The patch of ClpS covered by this nanobody is mostly helical, with exposed leucine, methionine and tyrosine side chains set among acidic ones. ClpS, our target, is the adapter protein of the bacterial ATP-dependent Clp protease.

The target sequence: MSTEQPAVTVRPAVSFAVASDEELERPYRVIVQNDDVTPMDFVVIVLRVFFGLDLARAEQVMLTAHYEGRALVTVLPLQEAQERVYQAHHAAREAGYPLTFYLEPDEQ

The starting nanobody: QLQLVESGGGLVQAGGSLRLSCTASGSAAGMGWFRQGPGKEREFVAVITLEVGVTYYVDSVKGRFTISRDNAKNTLYLQMNSLKSEDTAVYYCAADKYMTGKYDYWGKGTRVTVSS

Numbering runs sequentially along each chain, with no antibody scheme. All structures here are computed, and every effect is a model's prediction rather than a measurement.

At the outset, the binder's Phe44, Val47, Thr49, Glu51, Val52, Val54, Tyr56 and Tyr103 meet the target's helix from Leu55 to Glu68, while binder Met99 sits against target Met40 and Asp41. Each round changes the best design so far, called the reference.

In round one, E51L gives the binder a lower predicted affinity. Glu51 rests against target Leu55, close to the like charge of target Glu59. Leucine keeps the contact and removes the apparent repulsion, so the contacts don't explain the loss.

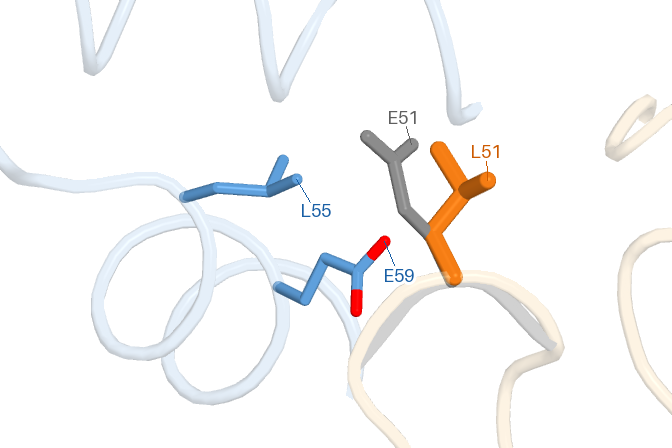
E51L beside target Leu55 and Glu59, with the old side chain in gray, the new one in orange and target residues in blue. Each close-up shows one of several predicted models, with close polar atoms joined by dashes; the text counts only contacts that most of the models share.

Round two combines E51I and D96Y, making the nanobody a poorer predicted binder than the reference. Isoleucine only grazes target Leu55. Tyr96 leans on target Met40, which the aspartate hardly reached, but binder Met99 loses its contact with target Met62. Either substitution could be responsible, and neither is kept.

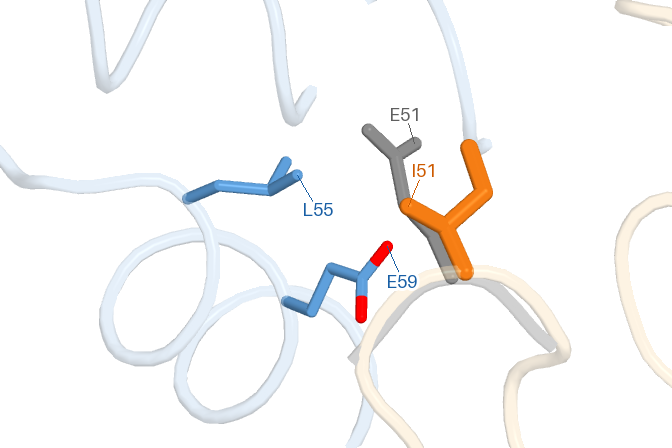
E51I with target Leu55 and Glu59.

In round three, Y98N and Y103F together are expected to improve binding. Position 98 just brushes target Asp41 before and after. At 103, removing the hydroxyl trades a hydrogen bond to target Tyr67 for a glancing touch. These contacts offer no clear reason for the gain, but both substitutions enter the reference.

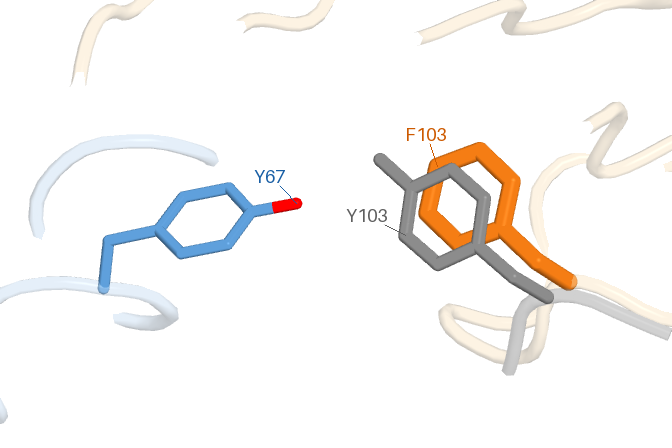
Y103F next to target Tyr67.

Round four brings E51R and M99L, which leave the modelled stability of the complex about unchanged. Arg51 still lies against target Leu55 but exchanges one like-charged neighbor, target Glu59, for another, target Arg48. Leu99 keeps the backbone hydrogen bonds to target Met40 and Asp41, which need no particular side chain, while its packing shifts from that pair to target Met40 and Met62. The reference stands.

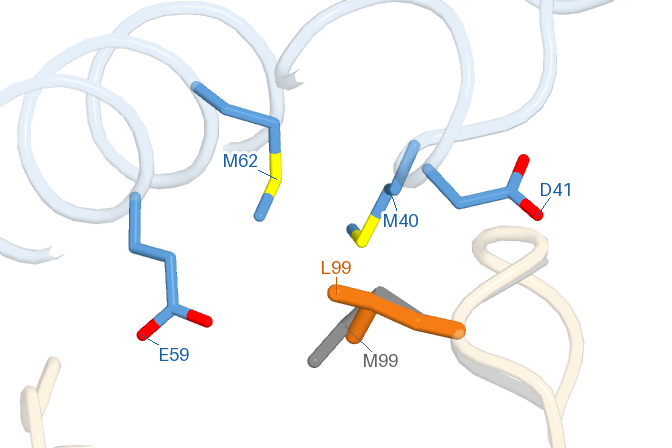
M99L among target Met40, Asp41, Glu59 and Met62.

According to the prediction, round five's T49V and Y56W variant binds far worse than the reference. The model cannot place it reliably, so only the old contacts can guide us. Binder Thr49 hydrogen-bonds to target Glu59, and binder Tyr56 lies across target Leu63, Tyr67 and Glu68, hydrogen-bonding to the last. Each substitution removes a hydroxyl that serves a carboxylate, and tryptophan adds bulk, so either may hurt.

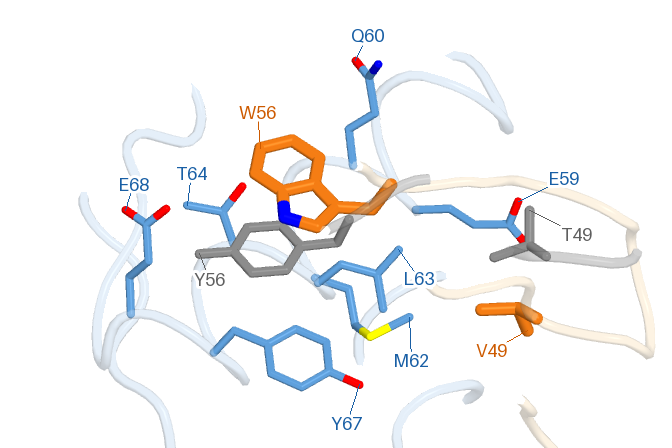
T49V and Y56W along the target helix from Glu59 to Glu68.

Introduced in round six, M99L and F103R severely compromise predicted affinity, and no dependable arrangement of the complex emerges. Leu99 was tolerated in round four, so suspicion falls on Arg103, which puts a charge where a phenyl ring skimmed target Tyr67. The pair is dropped.

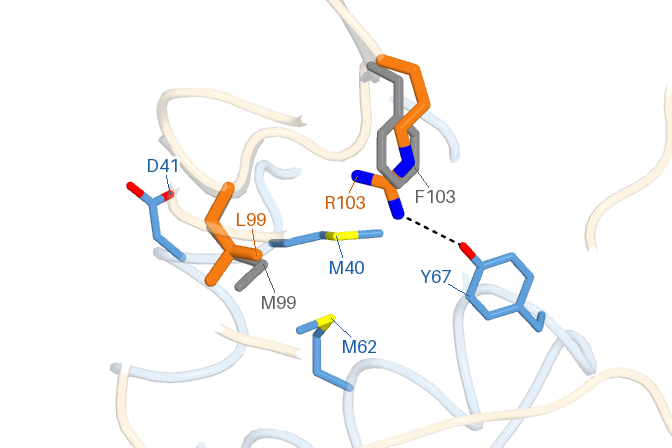
M99L and F103R with target Met40, Asp41, Met62 and Tyr67.

Relative to the reference, E51D and M99L make the nanobody a better predicted binder in round seven. Asp51 stays near target Glu59 but draws back from target Leu55. Leu99 again holds the backbone bonds and nestles against target Met40 and Met62. This variant differs from round four's only at 51, so aspartate appears to suit that spot better than arginine, though leucine's own share is unknown. Both substitutions are carried forward.

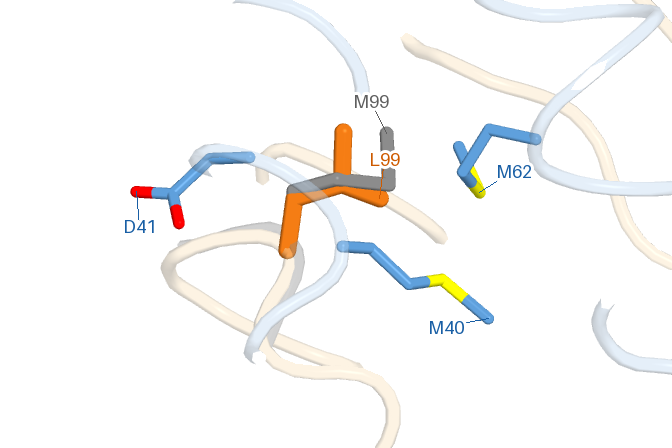
M99L with target Met40, Asp41 and Met62.

Round eight's D51L greatly destabilizes the modelled complex. Leucine removes the like charge near target Glu59, yet the binder no longer settles into a credible position. Together with the first two rounds, this suggests that 51 needs a polar residue, perhaps for solvation or loop shape.

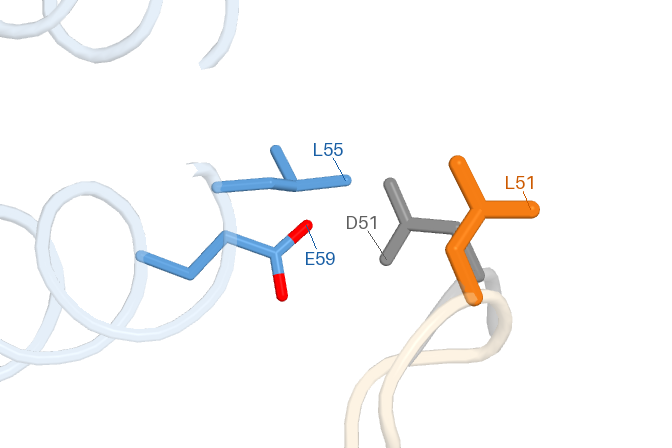
D51L near target Leu55 and Glu59.

Y56D and L99Q, in round nine, are expected to weaken binding sharply. The new contacts are uncertain, but chemistry suggests two problems. Aspartate replaces the binder's Tyr56 ring with a negative charge near target Glu68, and glutamine brings a polar amide to where leucine met target Met40 and Met62.

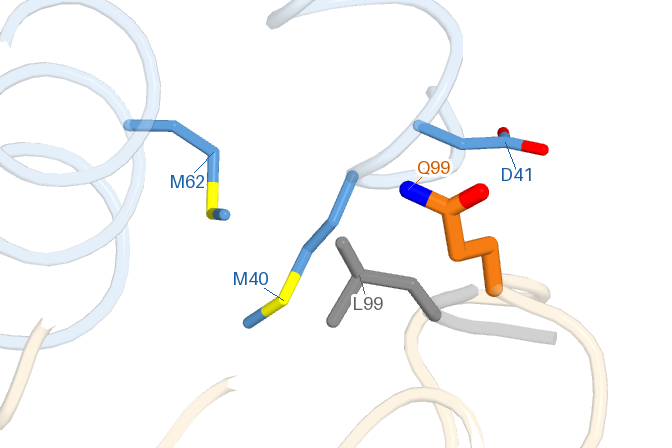
L99Q overlaid on the earlier design's pose, with target Met40, Asp41 and Met62.

In round ten, the T49D and Y56L variant is predicted to bind much worse than the reference. It has no trustworthy placement on the target. Asp49 would face target Glu59 with a like charge instead of a hydrogen bond donor, and Leu56 lacks the flat ring that covered target Leu63 and Tyr67. Both are plausible costs.

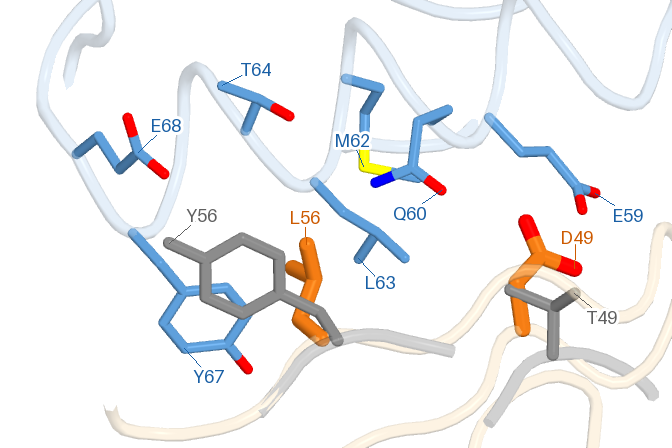
T49D and Y56L overlaid on the earlier design's pose, along the target helix from Glu59 to Glu68.

Round eleven introduces Y56T and D96V, and computed affinity falls steeply, with the binding geometry left unresolved. Threonine has a hydroxyl but is probably too short to span target Leu63, Tyr67 and Glu68 as tyrosine does. Binder Asp96 had only marginal contact with target Met40, although replacing it could disturb the binder's own loop.

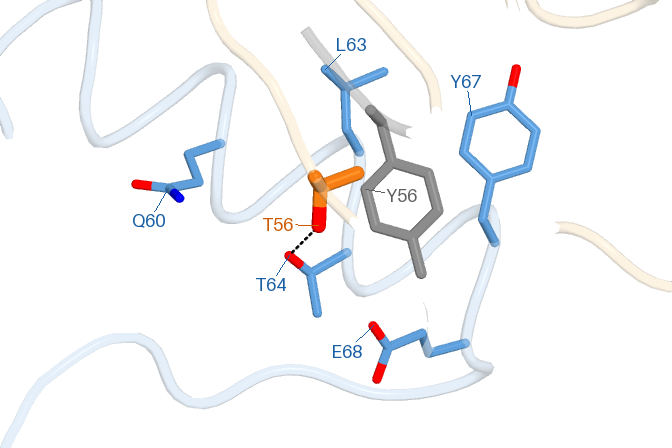
Y56T facing target Gln60, Leu63, Thr64, Tyr67 and Glu68.

With V52T and L99M, round twelve yields a far poorer predicted binder. Thr52 gains a hydrogen bond to target Glu59 and keeps target Leu55, but loses valine's contact with target Ala56. Met99 packs against target Asp41 in place of Met62, and binder Thr100 loses a backbone hydrogen bond to target Met40. The new bond evidently does not make up for the other changes.

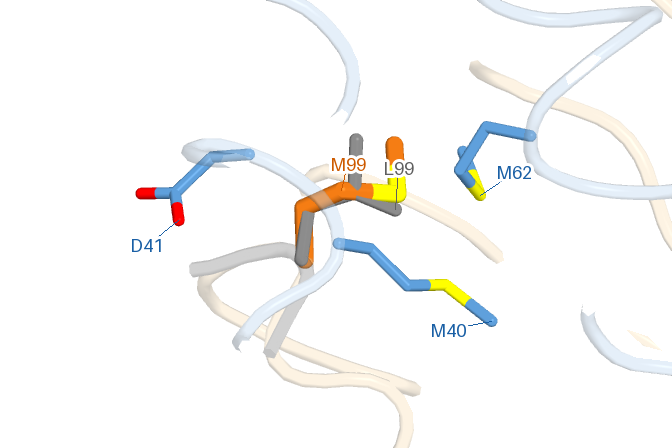
L99M with target Met40, Asp41 and Met62.

Round thirteen's V52R and Y56V are expected to weaken binding greatly, and the model finds no convincing fit. Arginine puts a long, charged chain where valine sat on the target's nonpolar Leu55 and Ala56, while Val56 probably covers little of the helix that the tyrosine did. Their effects cannot be separated.

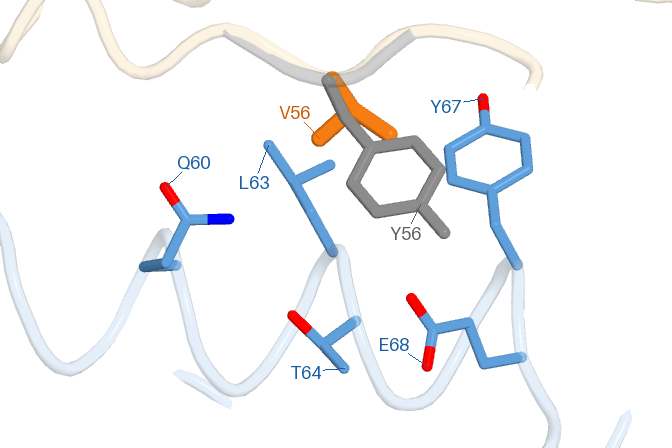
Y56V overlaid on the earlier design's pose, near target Leu63, Tyr67 and Glu68.

In round fourteen, Y56I and T100V strongly destabilize the predicted complex, leaving its geometry in doubt. Binder Thr100 bonds to target Met40 through its backbone, which valine could in principle also do. Losing the aromatic ring over target Leu63 and Tyr67 seems the likelier cause. The reference is still the design from round seven.

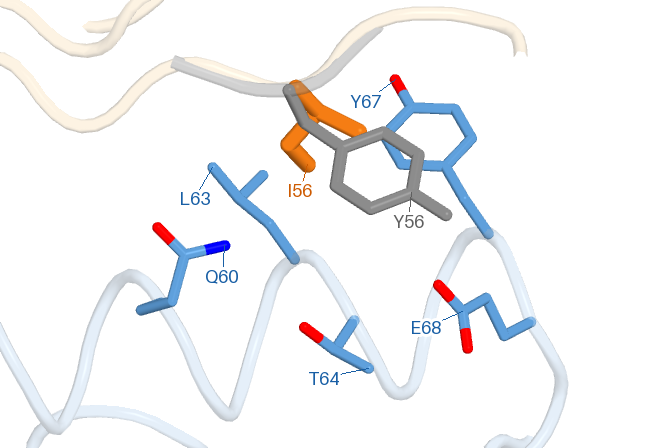
Y56I overlaid on the earlier design's pose, near target Leu63, Tyr67 and Glu68.

According to the prediction, the G30L variant of round fifteen binds better than the reference. Glycine makes no consistent contact with the target, whereas leucine reaches target Met40. The gain belongs to this lone substitution and probably comes from burying more of that greasy side chain. Leu30 joins the reference.

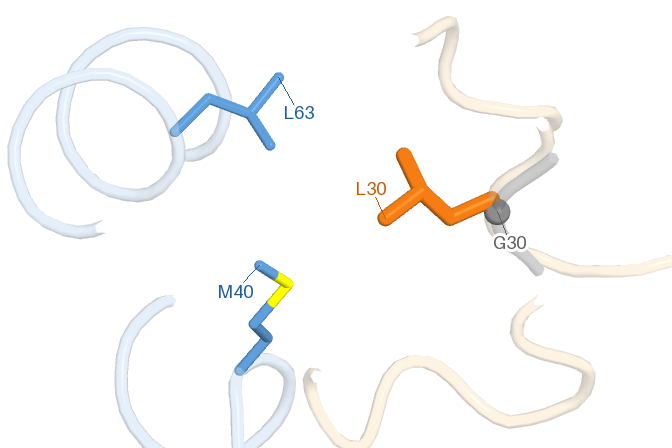
G30L with target Met40 and Leu63.

In round sixteen, D51T and Y56F roughly conserve predicted affinity. Asp51, which in this reference touches target Leu55 and sits near target Glu59, gives way to a threonine that hydrogen-bonds to that glutamate. Phe56 loses the hydrogen bond to target Glu68 but retains the ring's packing and adds target Thr64. Meanwhile, binder Asp59 comes near the like charge of target Glu68. Gains and losses may cancel, and the reference is unchanged.

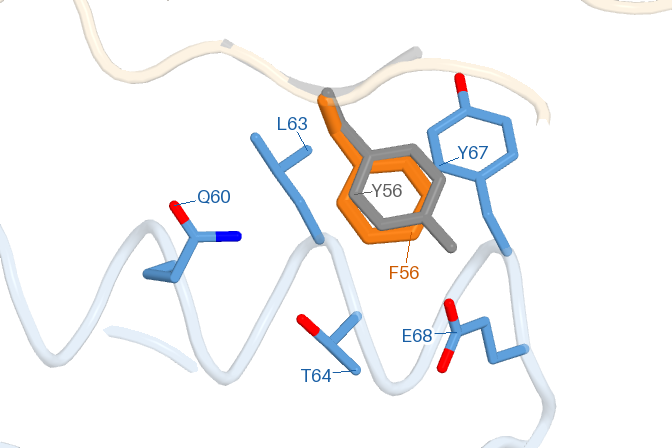
Y56F facing target Gln60, Leu63, Thr64, Tyr67 and Glu68.

L30I and V52T make the nanobody a much poorer predicted binder in round seventeen. Ile30 only skims target Met40, Met62 and Leu63, where leucine packed against Met40. Thr52 keeps target Leu55 and Ala56 and again bonds to target Glu59. Elsewhere, binder Leu99 loses target Met62, and binder Thr100 loses its backbone bond to target Met40. That bond also vanished in round twelve, which hints at a role for Thr52 without proving it.

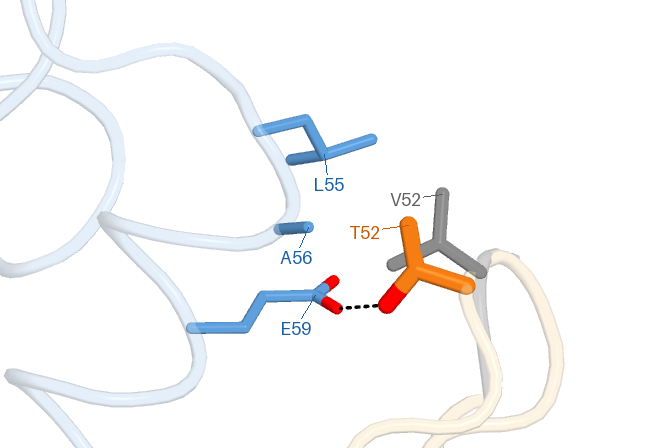
V52T with target Leu55, Ala56 and Glu59.

V52M, in round eighteen, is expected to leave binding about as it is. Methionine preserves the contacts with target Leu55 and Ala56 and extends to target Glu59. A longer nonpolar chain seems to fit without adding much, so valine stays.

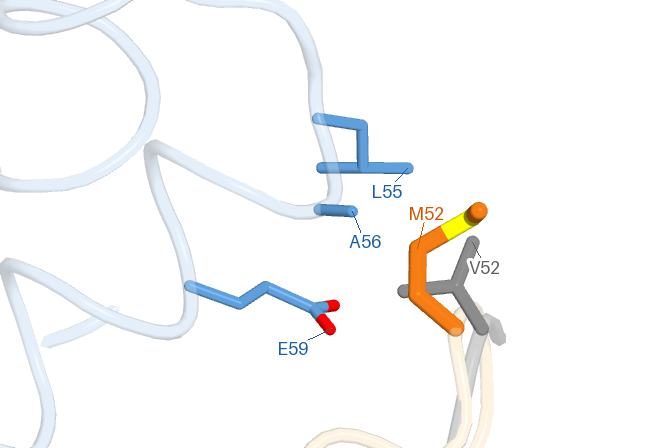
V52M with target Leu55, Ala56 and Glu59.

The best design overall is the one from round fifteen. It carries G30L, E51D, Y98N, M99L and Y103F, has a confidently modelled interface, and is predicted to bind far better than the start.

Its sequence: QLQLVESGGGLVQAGGSLRLSCTASGSAALMGWFRQGPGKEREFVAVITLDVGVTYYVDSVKGRFTISRDNAKNTLYLQMNSLKSEDTAVYYCAADKNLTGKFDYWGKGTRVTVSS

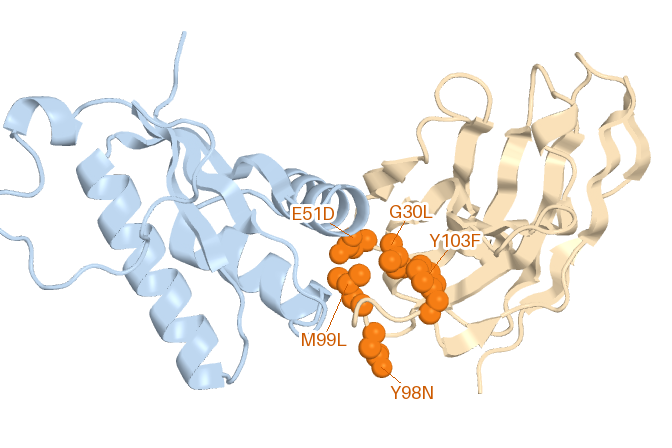
The whole final complex, with the target in pale blue, the binder in pale orange and side chains that differ from the start as orange spheres.

The predictions favor a binder that engages both the target's Met40 region and its Leu55 to Glu68 helix. Around Met40, they favor leucine at binder position 30, leucine or methionine at 99, and intact backbone hydrogen bonds from 99 and 100. On the helix, they favor tyrosine or phenylalanine at binder position 56, lying over target Leu63, Tyr67 and Glu68 with support from binder Phe44 and Val47. Every other residue tried at 56, tryptophan included, fares far worse, though always alongside a second substitution.

Toward the start of that helix, the preferred binder has Thr49 donating a hydrogen bond to target Glu59, a small polar residue such as aspartate at 51, and a nonpolar valine or methionine at 52, next to the unvaried Val54. The clearest thing to avoid is leucine at 51, however attractive it looks to remove a like charge. On the weaker evidence of paired substitutions, the predictions also disfavor valine or aspartate at 49, isoleucine at 30 or 51, threonine or arginine at 52, glutamine at 99 and arginine at 103.